# Reading a Binder Interface on a Rhodanese Domain

The target is a rhodanese domain-containing protein, and the binder is an 84-residue minibinder.

Target sequence: MSATTVQTAPRDPAVQAVLDSVLSTPSSTLLERARSHASEQGLRYAGGLTPAEAWALVSRGDAVLVDVRTAEERKFVGRVPDTPHAAWQTGPAMIKNPRFLRELEKAAPKSAVVLLLCRSGKRSAAAAEAAAAAGFQNVFNVLEGFEGDLDEQQQRGEAGGWRRWGLPWQQD

Starting design: MKKFEADVVVDFDPDDDGSLELFKIIFDGNKKSLTKKVKSKFKKKFPDSEDSPFIYFPSSNIFIGFRNGSIVFIKIKNIKEVEV

Predicted starting complex, target first:
Amino acid sequence: MSATTVQTAPRDPAVQAVLDSVLSTPSSTLLERARSHASEQGLRYAGGLTPAEAWALVSRGDAVLVDVRTAEERKFVGRVPDTPHAAWQTGPAMIKNPRFLRELEKAAPKSAVVLLLCRSGKRSAAAAEAAAAAGFQNVFNVLEGFEGDLDEQQQRGEAGGWRRWGLPWQQD
Amino acid sequence: MKKFEADVVVDFDPDDDGSLELFKIIFDGNKKSLTKKVKSKFKKKFPDSEDSPFIYFPSSNIFIGFRNGSIVFIKIKNIKEVEV
């Protein structure tokens, strides 16, 4: 029997208020805002979305969330339930995965709205650039990633991340 | 007596430069001794680290450890025999 438990941590009231606002916003509005900001920043992919915005799209069936972390991160840190996996880099040595684009195409067609999730948003930005260059028309980066960025104590979770937003995740 | 020295590089963010901690260990030249010494010193330097999992990947000479639900990469470099 699996000991896997879907987690939803108690939320900071300010985080909950933002999440509620995002969840009441139409998907087209979220995507348009992301594309507008991407155009202003000169990004080579469709744009960035916060974890709350990504969850709004995914939970509505308006986007495919793809985890681009290593198998070890998914296994030992945790993962978003029911998400396809197309590793940008593999193993603890973080070796570039030459099959990334092929794996991504198995996860979603090039015409789909695809959201790429990594640890903190850095790998998934690079992965989004590669996907866009390969013909993915609507590939977005999930800002903050699963764990969030490092703080001054070299820890994660306070600077952002999927789990900080109180979104569903599980450990194996 | 055969002892080995290694450099240990704790890499908190392999996607970004500048988040490294470095230390040295002395061990008996086998995986068990290496694991014990690395884990012990890692836990001393970072008391909030999780006791498990702590996993060695011999082909890359990398351990993975954890702090408060976040993965930490621990790279072993420059293994050399030393006199004691």

The structures here are computed, and so is every verdict on binding, which rests on how a structure prediction model judged the interface; nothing was measured.

## Strand 4 and the loop before it

The starting design is the first current lead. In it, the binder's I62, on strand 4, lies against the target's P92 and A93, while F46, in a loop, has only marginal contact with the target's Q154. What verdict would you give F46V together with I62Q for binding the target?

Result: Unfavourable; predicted binding goes down, and by a lot. The model no longer places either new side chain dependably against the target, so there are no new contacts to read. A likely reason is that glutamine's polar side chain suits the apolar P92 and A93 poorly. The two changes came together, though, so the blame can't be divided. The starting design stays in the lead.

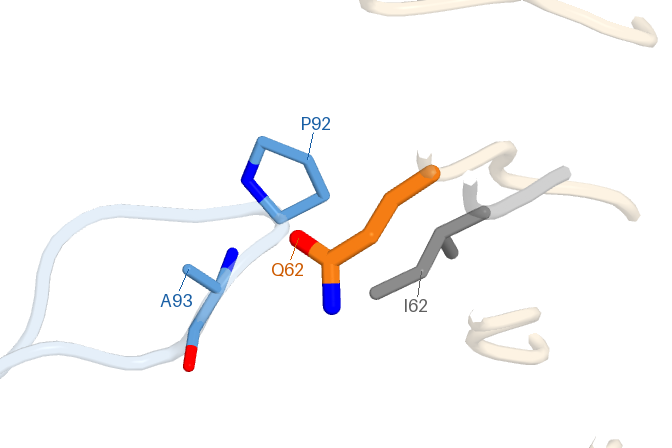
I62Q beside the target's P92 and A93, with the old side chain in gray, the new one in orange and the target's residues in blue. Throughout, dashed lines are the polar contacts of just the one model drawn; the description keeps to bonds found in a majority of the models.

## Strand 5 at position 71

The binder's I71 sits on strand 5, against the target's E73 and V77, and its backbone hydrogen-bonds to the target's R119. Does I71L disrupt the binder's association with the target?

Result: No, association is predicted to be promoted, by a plain margin. L71 touches E72 as well as E73 and V77, though the backbone bond to R119 is gone. Nearby, the binder's F66 gains V77, and I64 trades F76 for E72 and P92. Leucine is as apolar as isoleucine but branches differently, which may let it spread over more of this patch. I71L is carried forward.

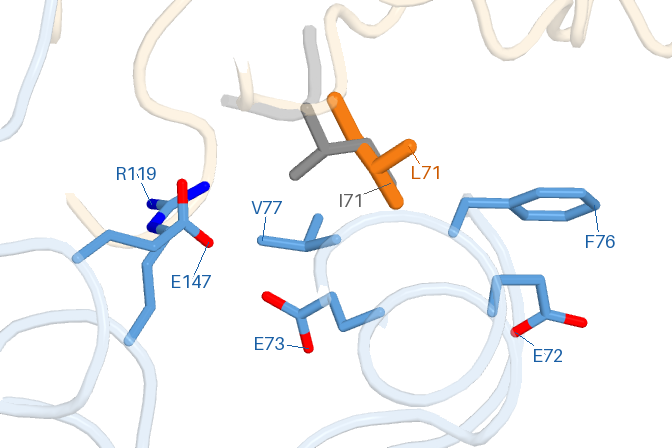
I71L near the target's E72, E73, F76, V77, R119 and E147.

## The loop from F12 to D17, and strand 3

F12 opens a binder loop that reaches the target. Its ring rests on the target's L150 and Q154, and its backbone hydrogen-bonds to R156. Evaluate F12Q: better binder, worse binder, or equivalent?

Result: Worse binder, by a large predicted margin. Position 12 loses its dependable placement, and with it the contacts to L150, Q154 and R156. The probable cause is the loss of a large aromatic surface, which glutamine's smaller, polar side chain can't replace against L150. The current lead, with L71, is unchanged.

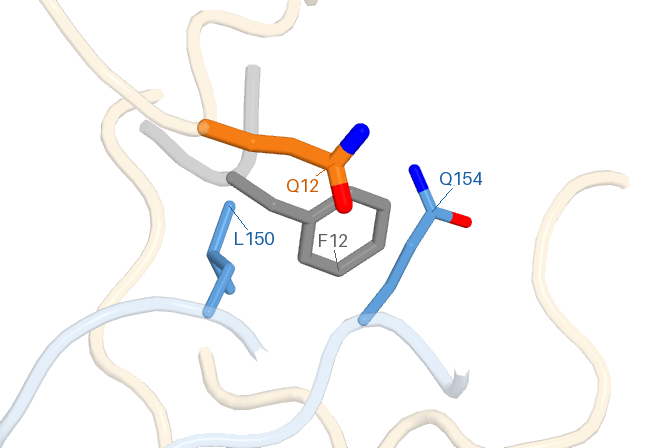
F12Q near the target's L150 and Q154.

Further along the loop, D15 forms salt bridges with the target's R119 and R123. On strand 3, the binder's F57 lies against the target's E72 and P92. True or false: D15N with F57Y would boost the binder's affinity for the target.

Result: True; predicted affinity goes up, plainly. N15 swaps the salt bridges for hydrogen bonds to the target's Q89 and R123, and still lies against R123. Y57 keeps P92 but loses E72. The binder's P14 and F73 both pick up the target's M94, which may help, but the contacts don't show which change matters. Both are carried forward.

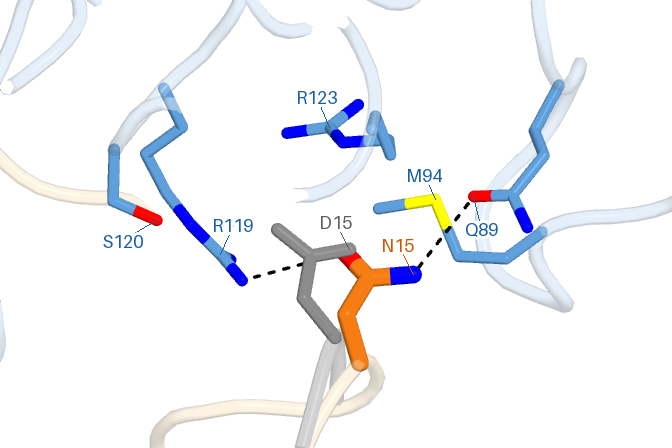
D15N near the target's Q89, M94, R119, S120 and R123.

P14 now touches the target's M94, and Y57 touches P92. Would the P14K, Y57F variant outcompete the current lead for the target?

Result: No, it would plausibly lose, and heavily, by the model's estimate. Neither K14 nor F57 gets a dependable position at the interface. Lysine brings a positive charge to a spot where proline offered the apolar M94 a neutral surface, and that may be part of the trouble. Because Y57F came along with it, the pair can't be untangled. The lead keeps P14 and Y57.

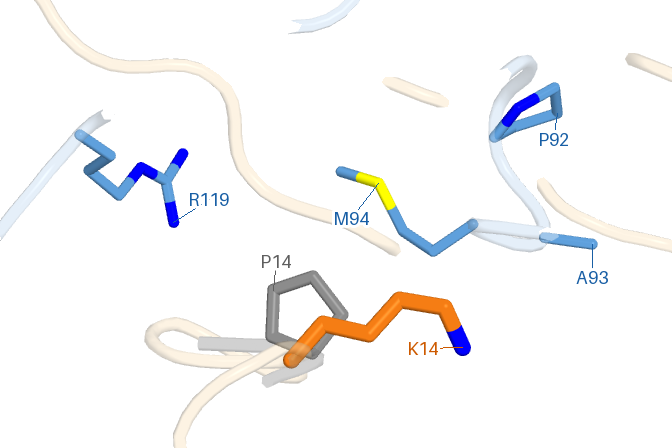
P14K near the target's P92, A93, M94 and R119.

The next design joins this loop to strand 5. N15 hydrogen-bonds to the target's Q89 and R123; L71 covers the target's E72, E73 and V77. Is N15T with L71E tolerated without loss of affinity?

Result: No, affinity is predicted to be lost, and the drop is large. T15 still touches R123 but makes neither hydrogen bond. E71 no longer packs on the target, and its negative charge sits close to that of the target's E73. Repulsion between like charges is a reasonable explanation, though T15 may contribute too. The lead keeps N15 and L71.

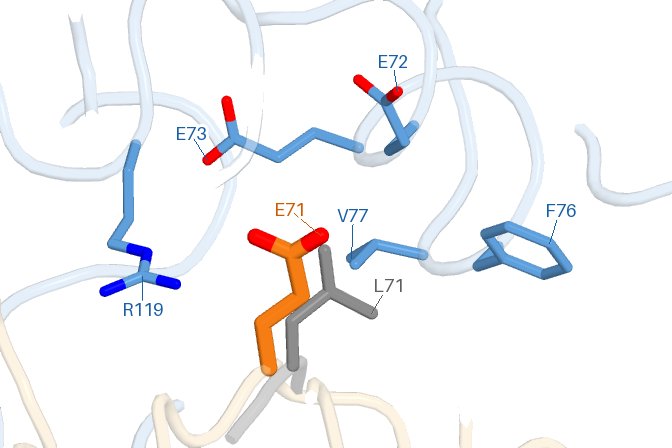
L71E near the target's E72, E73, F76, V77 and R119.

## The loop at N68, and the two ends of the F12 loop

N68 sits in the binder loop between strands 4 and 5, where it hydrogen-bonds to the target's Q155. What verdict would you give N68R for binding the target?

Result: Neutral; predicted binding is flat. R68 keeps the hydrogen bond to Q155 and also lies against it, while the neighbouring G69 loses its backbone hydrogen bond to the target's R163. Both side chains are polar and can hydrogen-bond, which fits the even result. N68 stays in the lead.

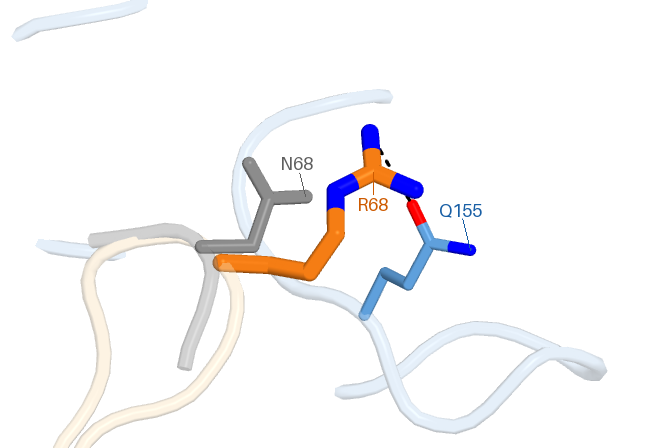
N68R near the target's Q155.

Back in the first loop, F12 still covers the target's L150 and Q154, and N15 still bonds to Q89 and R123. Does F12Y with N15E disrupt the binder's association with the target?

Result: No, association is predicted to be unaffected. Y12 reproduces all of F12's contacts, including the backbone bond to R156. E15 gives up Q89 but forms salt bridges with the target's R119 and R123, as a negative side chain can beside two arginines. The pair balances out overall, though small opposing effects could be hidden in it. The lead keeps F12 and N15.

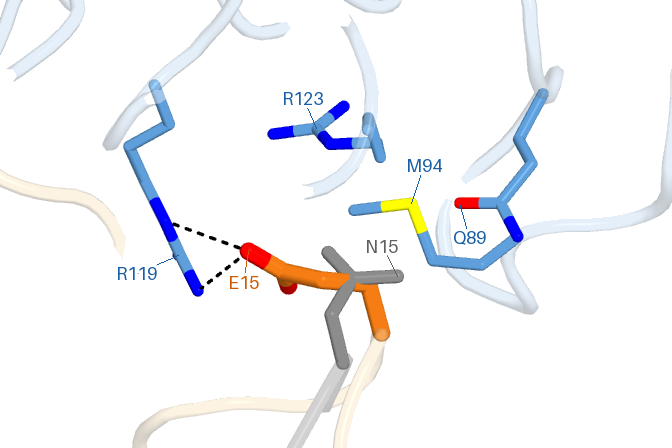
N15E near the target's Q89, M94, R119 and R123.

## Strand 5, positions 71 and 73

L71 rests on the target's E72, E73 and V77. Evaluate L71Q: better binder, worse binder, or equivalent?

Result: Worse binder, plainly so in the prediction. Q71's backbone hydrogen-bonds to the target's R119, but its side chain no longer packs on the three residues that leucine covered. The binder's F66 also loses V77. Glutamine is close to leucine in size, so its polarity is the likelier problem. L71 stays.

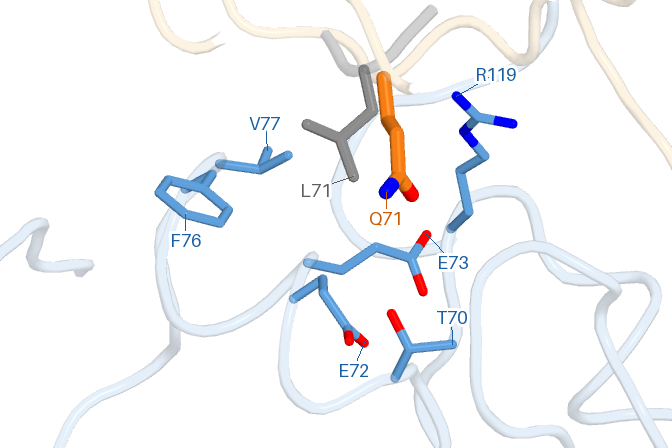
L71Q near the target's T70, E72, E73, F76, V77 and R119.

Two residues along the same strand, the binder's F73 lies against the target's P92 and M94. True or false: F73Y would boost the binder's affinity for the target.

Result: True; predicted affinity goes up, by a plain step. Yet Y73 touches the same two residues, P92 and M94, as phenylalanine did. Tyrosine keeps the aromatic ring and adds a hydroxyl, but the listed contacts don't explain the gain. F73Y is carried forward.

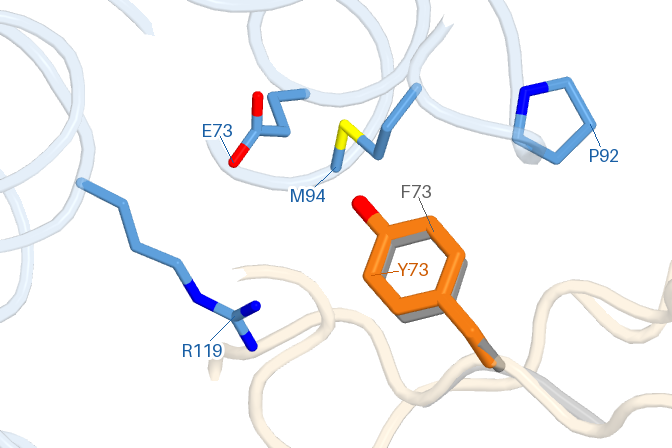
F73Y near the target's E73, P92, M94 and R119.

In this lead, L71 reaches the target's F76 as well as E72, E73 and V77. Would the L71Y variant outcompete the current lead for the target?

Result: No, it would plausibly lose, with a large predicted drop. Y71 keeps E73 and V77, and its backbone bonds to R119, but contact with E72 and F76 disappears. The binder's I64 also loses E72. Tyrosine is bulkier than leucine and may not fit the space. The lead keeps L71.

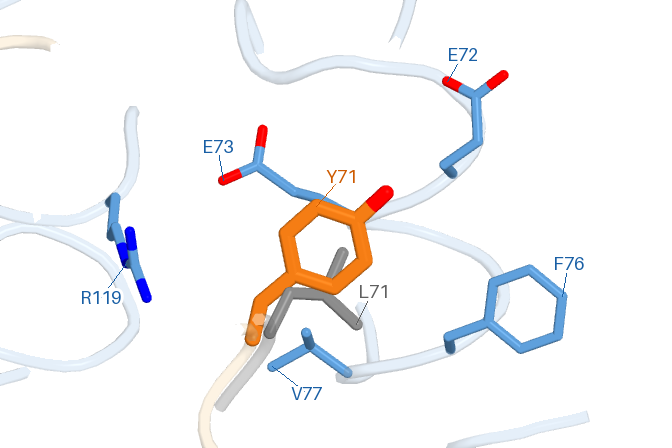
L71Y near the target's E72, E73, F76, V77 and R119.

Y73 now holds the place beside the target's P92 and M94. Is Y73W tolerated without loss of affinity?

Result: No, some affinity is predicted to be lost. This happens even though W73 gains contacts: it keeps P92 and M94, packs on the target's R119, and its side chain hydrogen-bonds to the backbone of P92. Elsewhere, I64 loses E72 and G69 loses its backbone bond to R163. The larger ring system may push its surroundings out of place. Y73 stays.

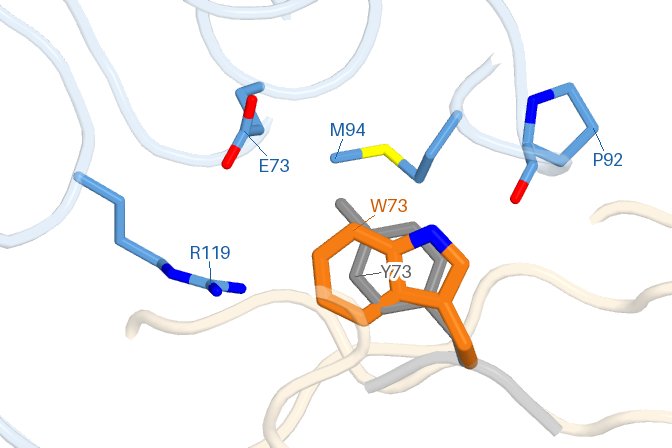
Y73W near the target's E73, P92, M94 and R119.

What verdict would you give Y73G for binding the target?

Result: Unfavourable; predicted binding goes down sharply. G73 has no lasting contact with the target, so P92 and M94 lose their aromatic partner. The first loop suffers too: P14 loses M94, N15 loses its bond to R123, and D16 loses its salt bridge with the target's K122. Glycine has no side chain to fill the space, which is probably the root of it. Y73 remains in the lead.

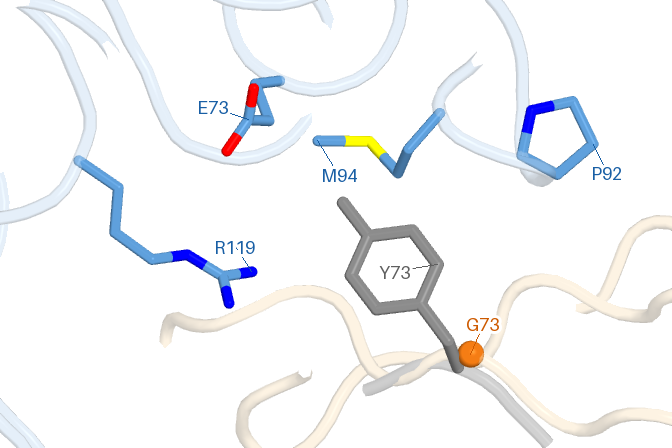
Y73G near the target's E73, P92, M94 and R119.

## Charge at the loop, and strand 5 again

N15 hydrogen-bonds to the target's Q89 and R123. Does N15D disrupt the binder's association with the target?

Result: No, association is predicted to be unaffected. D15 exchanges those bonds for salt bridges with the target's R119 and R123, while Y73 loses its contact with M94. Aspartate's charge suits the arginines, and asparagine's hydrogen bonds seem to serve about as well. The lead keeps N15.

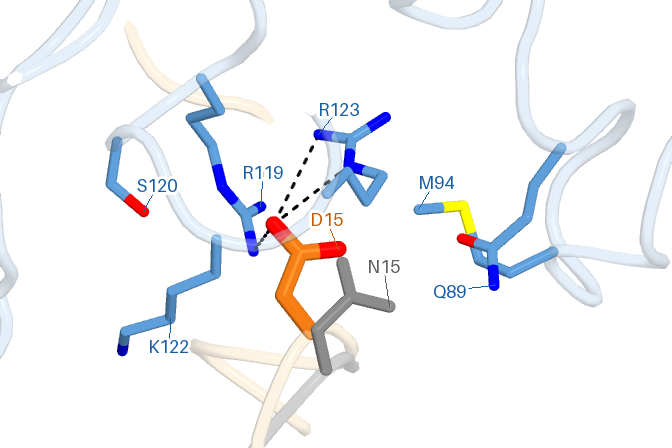
N15D near the target's Q89, M94, R119, S120, K122 and R123.

D17, in the same loop, has no lasting contact with the target, while N68 bonds to Q155. Evaluate D17E with N68R: better binder, worse binder, or equivalent?

Result: Equivalent, as far as the model can tell. E17 is as detached as D17, and it keeps the same charge. R68 holds its hydrogen bond to Q155 and packs on it. Some neighbouring contacts fade, including D13's salt bridge with the target's K122 and D48's bond to Q155, without a visible cost. The lead is unchanged.

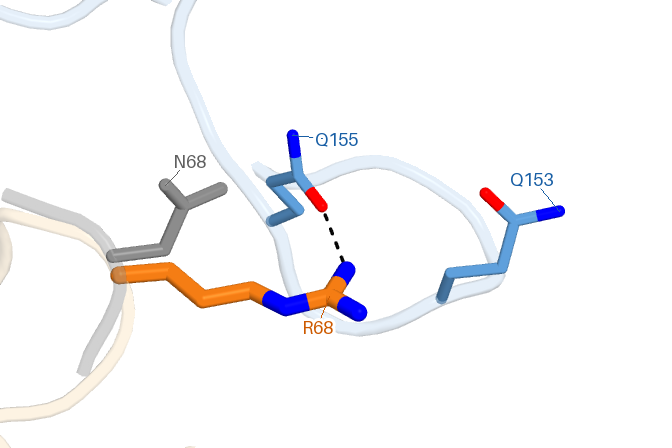
N68R near the target's Q153 and Q155.

L71 still covers the target's E72, E73, F76 and V77. True or false: L71S would boost the binder's affinity for the target.

Result: False; predicted affinity goes down, plainly. S71 hydrogen-bonds to the target's R119 through both its backbone and its side chain, but all four of leucine's packing contacts go. Serine is small and polar, so it probably leaves this patch uncovered. The lead keeps L71.

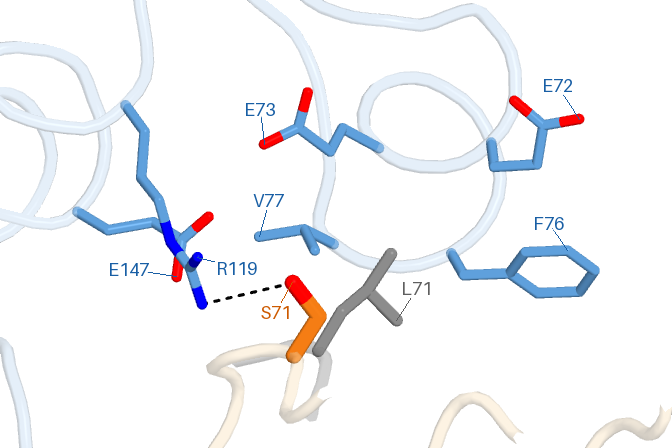
L71S near the target's E72, E73, F76, V77, R119 and E147.

## The whole interface

The overall best is the design carrying I71L, D15N, F57Y and F73Y, and it is predicted to bind far better than the starting design.

Final design: MKKFEADVVVDFDPNDDGSLELFKIIFDGNKKSLTKKVKSKFKKKFPDSEDSPFIYYPSSNIFIGFRNGSLVYIKIKNIKEVEV

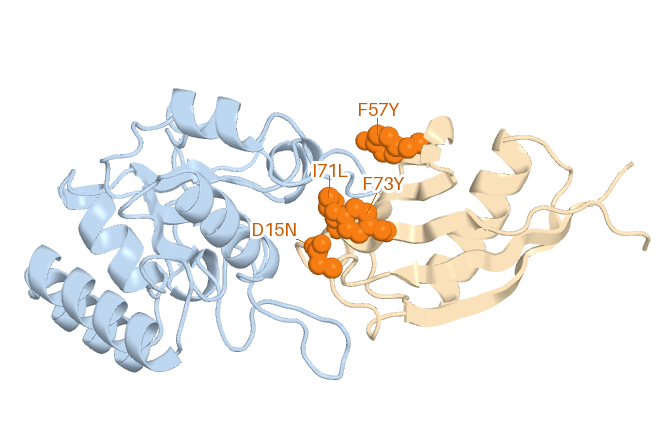
The whole final complex, with the target in pale blue, the binder in pale orange, and the side chains that differ from the start as orange spheres.

What does this target want from a binder? The predictions favor a mostly apolar strand face with a polar, largely acidic loop beside it.

Position 71 is the most thoroughly tested. It favors leucine, a mid-sized apolar side chain, against the target's E72, E73, F76 and V77. Isoleucine is weaker, glutamine and serine lose ground, and tyrosine loses more. Glutamate also did badly, though alongside N15T. A hydrogen bond to R119 doesn't make up for lost packing here.

Position 73 needs an aromatic side chain against P92 and M94. Tyrosine is favored over both phenylalanine and tryptophan, and glycine is to be avoided.

Position 12 also calls for an aromatic, to cover L150 and Q154. Glutamine fails there, while tyrosine looks acceptable, though it was tried only with N15E.

Position 15 faces R119 and R123, and is forgiving: asparagine and aspartate look equal, and glutamate seems to be, though it came with F12Y. Position 68 accepts asparagine or arginine beside Q155.

Other lessons are less certain because changes were paired. Keeping I62 apolar against P92 and A93, and keeping P14 beside M94, both look prudent, but neither was tested alone. The same goes for tyrosine at position 57.